The target is a bacterial N-acetyltransferase: MIRNEAAGRFELRLDDGHVAFADYRLRDGKVLFPHTVVPPHHEGQGIGSAIAKASLDWARDEGLQVVPACSFYATYMKRHPEFHDLLDADHRERLGL

The starting antibody Fv, numbered sequentially along each chain: VH: QVQLQESGPGLVKPSETLSLTCTVSGFSVSDDNLHWVRQAPGKGLEWLGVILIVGLEFYNTPFTSRLTISVDTSKNQFSLKLSSVTAADTAVYYCARQKNNALDHWGQGTLVTVSS VL: EIVLTQSPDFQSVTPKEKVTITCRASQSVRDFLHWYQQKPDQSPKLLIKHASFLESGIPSRFSGSGSGTDFTLTINSLEAEDAATYYCQQGEDFISTFGQGTKLEIK

This is the structural model for those sequences.
């Protein structure tokens, strides 16, 4: 798992040479996760969850609030209460948390 | 299993508000980013806007003053309102779901005609 | 605004031929470029996501390539059912855009 700071994304290189990743954008003490891409033939193998966990752990360590701007991160955060404190109150309410 | 279906009046008078509802099944409106796209007769696809899971909204620039997208989680629906319509707003209107950045499921579309 | 320009606007093609459609973005969209097929009187249908990933259920004669600003949709050995209008769409920005479309007709 690599945080590619220049590209603004977390990357996981796969065994066939493809790269799974999640983009992020930093703004005013927040990190937005607008895009999550797992190559289709690697889906269902926990790759997206591994990226989400690593990036959210990083956001906590950096003291950042998180904006899950894609369905993958929103779903992941709903299922993982340990990350709910990274969401602001409005976003928690919108996610039904 | 994922389905989206547009509904609303097929005829709207000029200067009035066009109002459409998209009813979804197979997923919750709170789980995915939701888009509206339209297509004037004989023309290409025109992206209108998106409402994100967390409630942030983005609109195509010409529509920022006239267009509102909203969500009703209790009915599993999201809606479009377009105010001050003219004949140029005559189009087939589609709702669509975003998965992995792409619009993977679309409604069948509903024609709205703006005419006196 | 990111403008997507498709080429050609229209093409009359013979069955079994290879068809190439291009999409050019006014600024880099990285690989957040998607292709849709719209048959007459139907909703658009996702063909290819992220420039090159074939959507489930789409025939393998469809392929996509490119990154940044220049993208290509290829149909290897065109079939009659492929007569449709094809659109590219960028999702790099939250404000998305479509290309103007490429209409393919069978000779």
């Amino acid at each position: 798992m690599i945080r590619n700071e220049a590209a603004g994304r977390f990357e996981l290189r796969l065994d066939d040479g493809h790269v799974a990743f999640a983009d992020y954008r930093l703004r005013d003490g927040k990190v937005l996760f607008p895009h999550t891409v797992v190559p289709p033939h690697h889906e269902g193998q926990g790759i997206g969850s591994a990226i989400a966990k690593a990036s959210l752990d990083w956001a906590r360590d950096e003291g950042l609030q998180v904006v899950p701007a894609c369905s993958f991160y929103a779903t992941y955060m709903k299922r993982h209460p340990e990350f709910h404190d990274l969401l602001d109150a409005d976003h928690r309410e919108r996610l039904g948390l | 299993q994922v389905q989206l279906q547009e509904s609303g009046p097929g005829l709207v008078k000029p200067s009035e508000t066009l109002s459409l509802t998209c009813t979804v099944s197979g997923f919750s409106v709170s789980d995915d980013n939701l888009h509206w796209v339209r297509q004037a007769p004989g023309k290409g696809l025109e992206w209108l806007g998106v409402i994100l899971i967390v409630g942030l909204e983005f609109y195509n620039t010409p529509f920022t003053s006239r267009l509102t997208i909203s969500v009703d989680t209790s009915k599993n629906q999201f809606s479009l309102k377009l105010s001050s319509v003219t004949a140029a707003d005559t189009a087939v209107y589609y709702c669509a779901r975003q998965k992995n950045n792409a619009l993977d499921h679309w409604g069948q579309g509903t024609l709205v005609t703006v005419s006196s | 605004e990111i403008v997507l320009t498709q080429s050609p606007d229209f093409q009359s093609v013979t069955p079994k031929e290879k068809v190439t459609i291009t999409c050019r973005a006014s600024q880099s969209v990285r690989d957040f470029l998607h292709w849709y097929q719209q048959k007459p009187d139907q909703s658009p249908k996702l063909l290819i996501k992220h420039a090159s990933f074939l959507e489930s259920g789409i025939p393998s004669r469809f392929s996509g390539s490119g990154s940044g600003t220049d993208f290509t949709l290829t149909i290897n050995s065109l079939e009659a059912e492929d007569a449709a209008t094809y659109y590219c769409q960028q999702g790099e920005d939250f404000i998305s855009t479509f290309g103007q479309g490429t209409k393919l007709e069978i000779k």

All structures, and all verdicts on whether a mutation helped, hurt or left binding alone, were computed rather than measured.

The first design changed K to L at heavy position 99, where the lysine only grazed target S71. The mutation was predicted to be tolerated, with no gain, so the start remained the working design. Leucine found no steady contact, suggesting that this position contributed little.

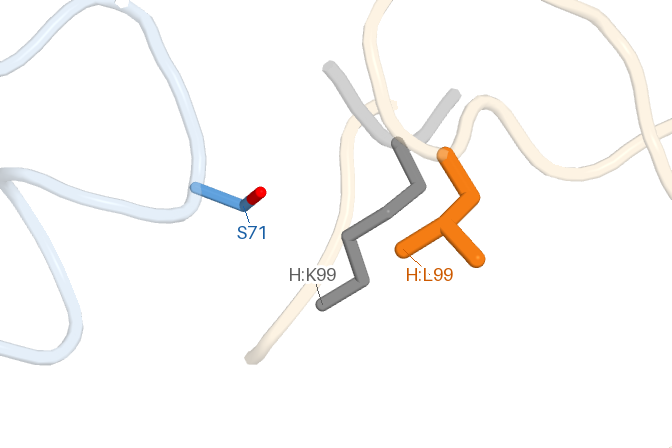
K to L at heavy position 99 beside target S71, with the old side chain gray, the new one orange and the target blue. In every panel, a dashed line is a polar contact in that particular model; the description keeps to bonds found in a majority of the models.

Next came N to R at heavy position 33, I to L at heavy 53, V to A at heavy 54 and G to L at light 91. Heavy N33 had hydrogen-bonded to the backbone of target A69, heavy I53 had rested on target S71 and A74, heavy V54 had covered target P68 and H91, and light G91 had skimmed target H35. Computed binding fell sharply, and the set was dropped. No reliable pose emerged, so the blame could not be divided.

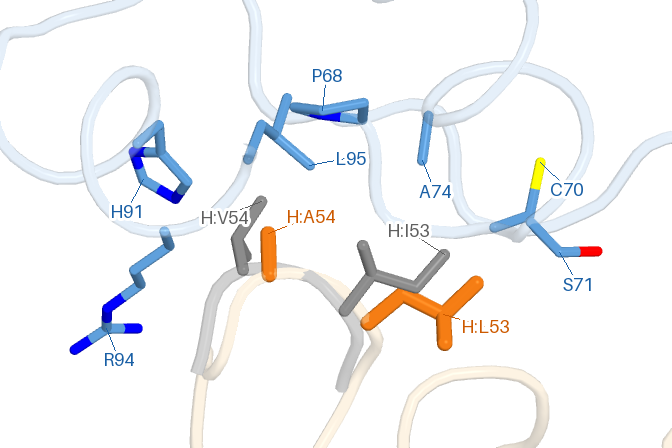
I to L at heavy position 53 and V to A at heavy 54, with target P68, S71, A74 and H91.

Light position 91, in marginal contact with target H35, was then changed alone from G to S. The calculation favored this, and it became the working design. Light S91 made a backbone hydrogen bond to target H35, and heavy L52 settled against target A69. Since the bond used the backbone, serine may have helped by steadying a loop that glycine left flexible.

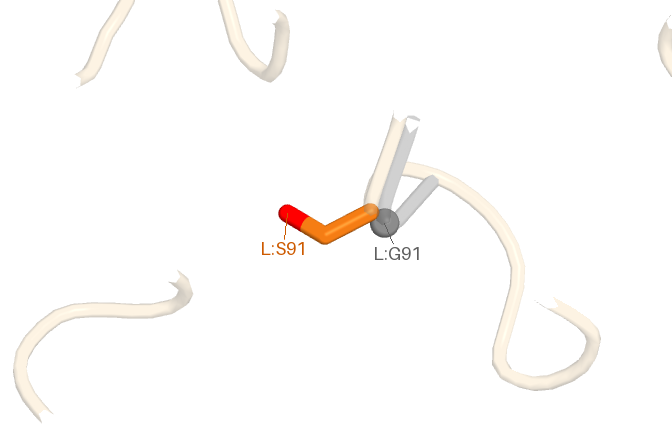
G to S at light position 91, with no target residue near enough to draw.

L to D at heavy position 52 replaced the leucine now lying against target A69. It was predicted to be severely damaging, and no dependable pose was found. Aspartate probably put a charge, costly to strip of water, against a nonpolar spot.

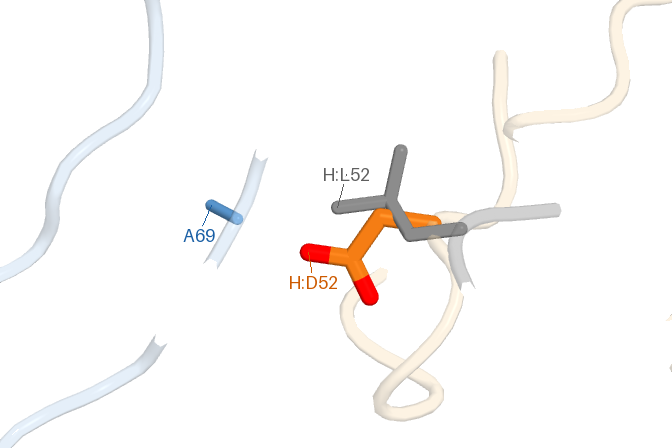
L to D at heavy position 52, with target A69.

Another design changed I to Y at heavy position 53, which sat against target S71 and A74. It underperformed badly in silico and could not be placed with confidence. The likely trouble was a ring too bulky for the space beside this target helix.

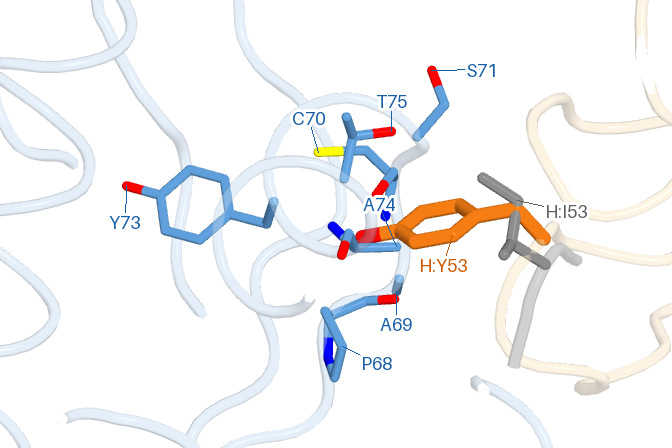
I to Y at heavy position 53, laid onto the earlier pose near target S71, A74 and T75.

N to G at heavy position 33 removed a side chain that, in the working design, only brushed target A69 and C70. Predicted affinity fell steeply, leaving no trustworthy pose. Such faint contacts did not explain the loss, though asparagine may have supported the loop's shape or the hydrogen bond seen at the start.

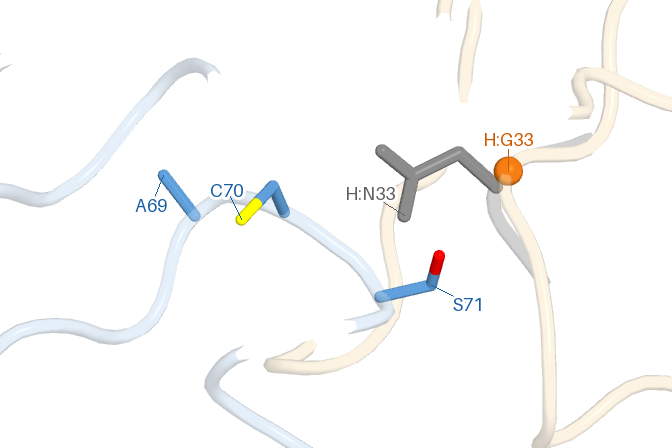
N to G at heavy position 33, laid onto the earlier pose near target A69, C70 and S71.

At light position 30, R to L replaced an arginine that formed a salt bridge with target D23 but also lay near the positive target R9. Computed binding held level, and arginine stayed. Leucine made no lasting contact, while heavy N101 packed against target H35 and light E92 gained a salt bridge to target R25. These gains and the relief of repulsion may have offset the lost charge pair.

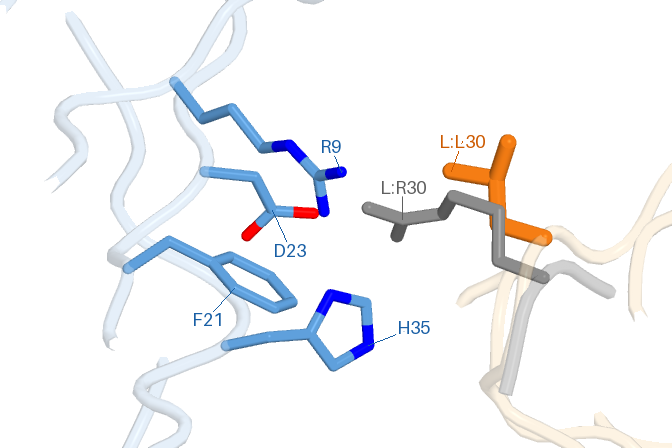
R to L at light position 30, with target R9, F21, D23 and H35.

Heavy position 53, still against target S71 and A74, next went from I to V. Predicted affinity rose, and valine joined the working design. It touched the same two residues, so the contacts offered no explanation. Taken with the tyrosine result, this suggested a tight site suited to a compact branched side chain.

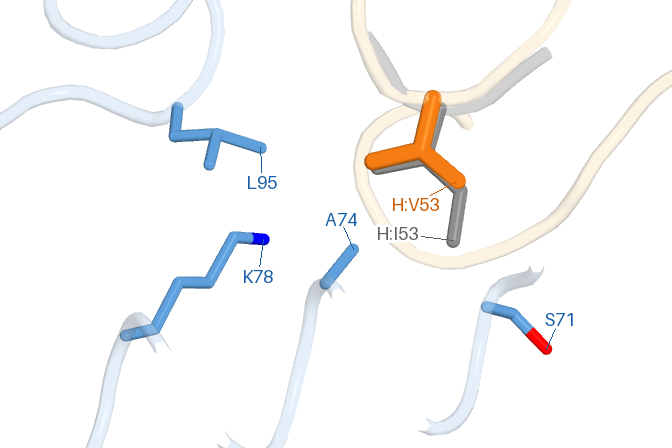
I to V at heavy position 53, with target S71, A74, K78 and L95.

One design combined heavy-chain mutations: S to R at position 30, I to N at 51, L to Y at 52 and N to I at 101. In that order, the old residues had made a backbone hydrogen bond to target K78, grazed target R94, leaned on target A69 and hydrogen-bonded to the backbone of target T36. The calculation strongly disfavored the set. Heavy R30 and N51 only skimmed target R94, while heavy Y52 packed against target A69 and heavy I101 against target H35. The pose shifted, separating light F32 from target V37 and light F94 from target A69. That disruption plausibly caused the loss, but no single mutation could be blamed.

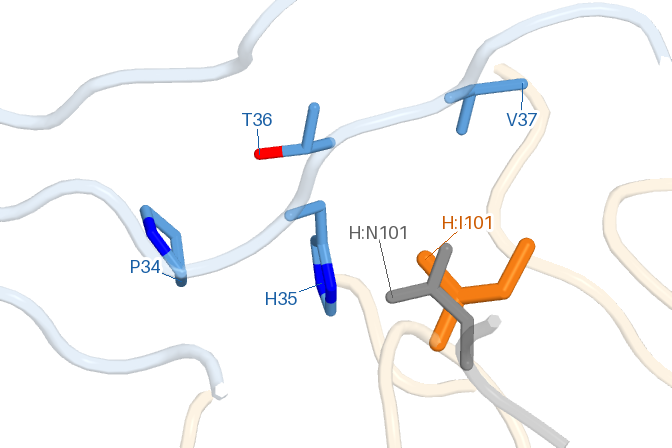
N to I at heavy position 101, with target P34, H35, T36 and V37.

N to L at heavy position 100 altered a residue just within reach of target E43. Computed binding went down, so asparagine was kept. Leucine lightly touched target T36 and E43, and light F53 gained packing against target P39. A greasy side chain probably suited those polar neighbors less well than an amide.

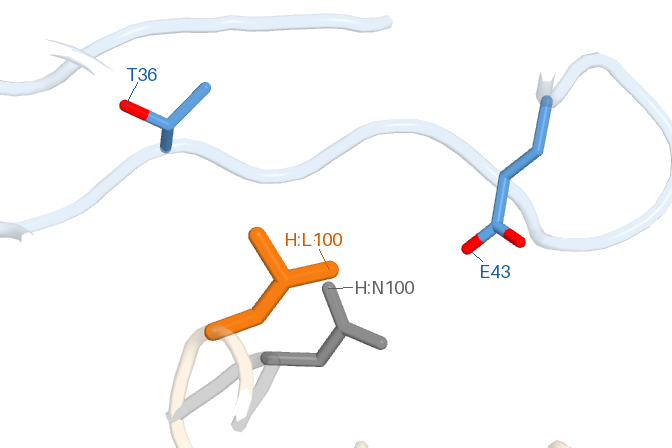
N to L at heavy position 100, with target T36 and E43.

L to D at heavy position 52 reappeared alongside D to S at light 31, F to I at light 53 and E to H at light 92. Heavy L52 had contacted target A69, light D31 had lacked a steady partner, light F53 had rested on target P40, and light E92 had made a backbone hydrogen bond to target R25. The design fell far short in silico and gave no reliable pose. The aspartate, already predicted to be damaging alone, could have accounted for this.

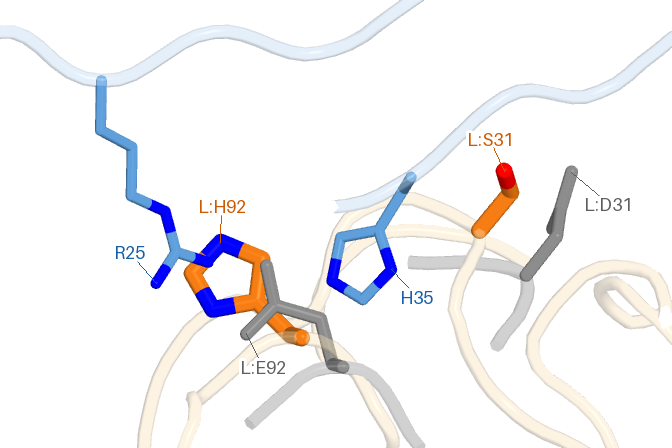
E to H at light position 92 and D to S at light 31, with target R25 and H35.

F to T at light position 53 exchanged the ring lying on target P40 for a small polar group. Predicted affinity fell, and the mutation was set aside. Threonine hardly reached that proline, consistent with the way aromatic faces stack on proline rings.

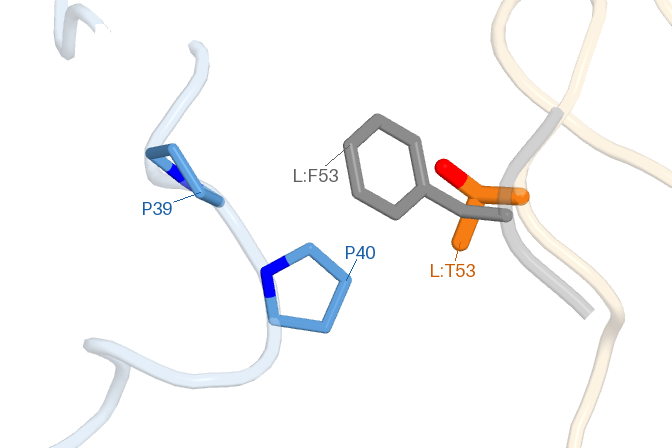
F to T at light position 53, with target P39 and P40.

The following design carried S to Q at heavy position 30, D to Q at light 31, F to Y at light 53 and F to M at light 94. Heavy S30 had made a backbone hydrogen bond to target K78, light D31 had no stable contact, light F53 had covered target P40, and light F94 had lain against target L32, P34 and A69. The combination outperformed the working design in silico and replaced it.

Light Q31 now packed against target F21, and light Y53 kept a ring on target P40, whereas heavy Q30 and light M94 made only glancing contacts. Target R25 gained a salt bridge with light E92, though it also lay near the like-charged light R30. The new packing and salt bridge may have outweighed the losses, but no mutation could be credited individually.

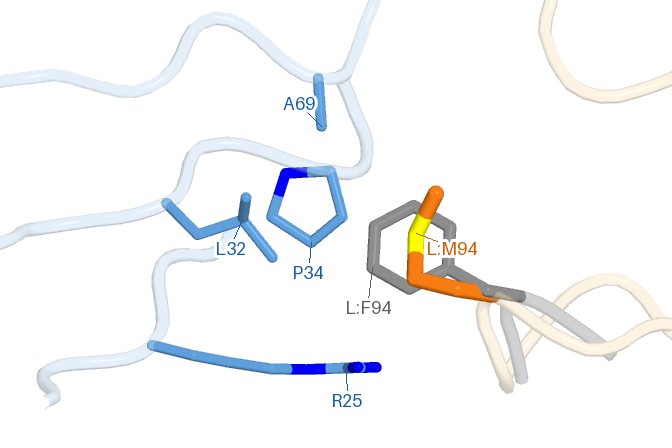
F to M at light position 94, with target R25, L32, P34 and A69.

Then came D to N at heavy position 32, G to Y at heavy 55, F to W at light 32 and E to Q at light 92. Heavy D32 and G55 had brushed target S71 and R94, respectively. Light F32 had nestled against target F21, H35 and V37, and light E92 had held target R25 by a backbone hydrogen bond and a salt bridge. Computed binding dropped heavily, with no credible pose. Crowding by larger rings and the loss of negative charges were both possible causes.

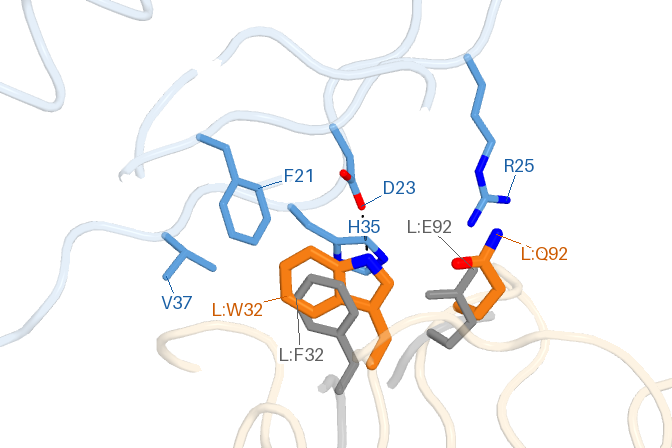
F to W at light position 32 and E to Q at light 92, with target F21, R25, H35 and V37.

Q to S at heavy position 30 restored the starting residue where glutamine just touched target K78. Predicted affinity was essentially unchanged, and glutamine stayed. Serine made the same faint contact, implying that the earlier gain came from among the light-chain mutations.

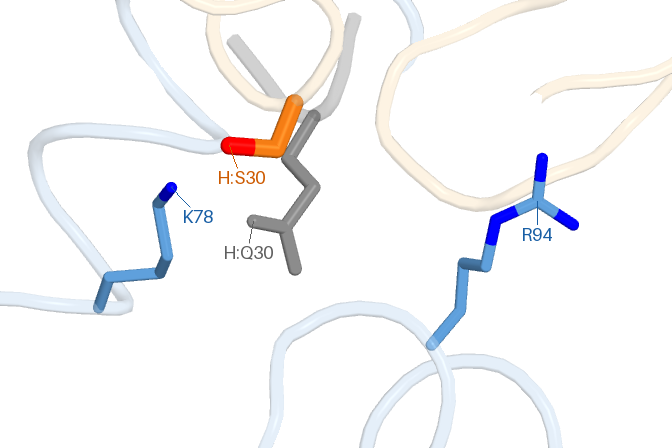
Q to S at heavy position 30, with target K78 and R94.

Another combination made D to N at heavy position 32, V to E at heavy 54, R to K at light 30 and Y to V at light 53. Heavy D32 had skimmed target S71, and heavy V54 had packed against target P68, H91 and L95. Light R30 had paired with target D23 near target R9 and R25, and light Y53 had covered target P40. The set was predicted to be highly damaging, and its pose was uncertain. Putting glutamate in a largely nonpolar patch and removing the ring from the proline were plausible causes, though neither was isolated here.

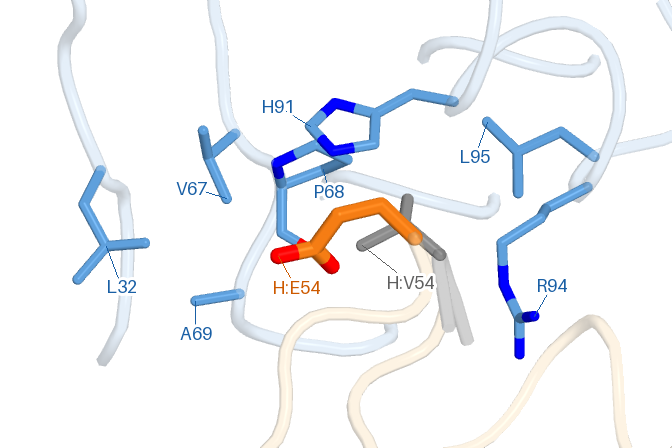
V to E at heavy position 54, with target P68, H91 and L95.

The best design overall, far ahead of the start in computed binding, carried heavy Q30 and V53 with light Q31, Y53, S91 and M94: VH: QVQLQESGPGLVKPSETLSLTCTVSGFSVQDDNLHWVRQAPGKGLEWLGVILVVGLEFYNTPFTSRLTISVDTSKNQFSLKLSSVTAADTAVYYCARQKNNALDHWGQGTLVTVSS VL: EIVLTQSPDFQSVTPKEKVTITCRASQSVRQFLHWYQQKPDQSPKLLIKHASYLESGIPSRFSGSGSGTDFTLTINSLEAEDAATYYCQQSEDMISTFGQGTKLEIK

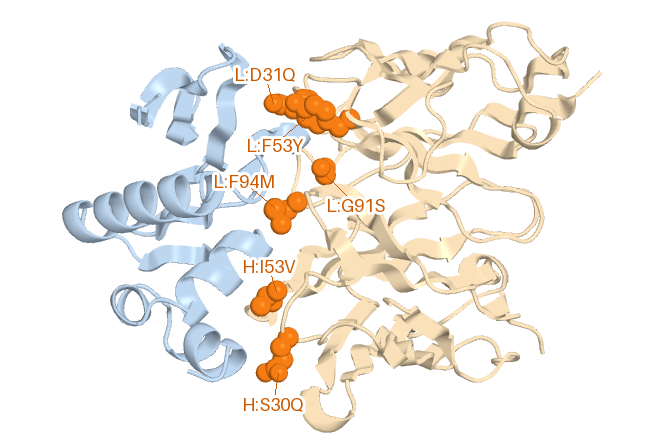
The final complex, with the target pale blue, the binder pale orange and side chains that differ from the start as orange spheres.

On the heavy chain, the predictions favored aliphatic side chains: L52 on target A69, a compact V53 on target S71 and A74, and V54 on target P68, H91 and L95. Around them, heavy N33 and N101 hydrogen-bonded to the target backbone at A69 and T36, and heavy D31 paired with target K78. On the light chain, they favored an aromatic ring at 53 over target P40 and serine at 91 beside target H35. The best model also set light F32 against target F21, H35 and V37, light Q31 against target F21 and light E92 opposite target R25, though these were never varied alone. Heavy 30, heavy 99 and light 30 each tolerated a substitution. The calculations argued against aspartate at heavy 52, a bulky ring at heavy 53, glycine at heavy 33, leucine at heavy 100 and a small polar residue at light 53.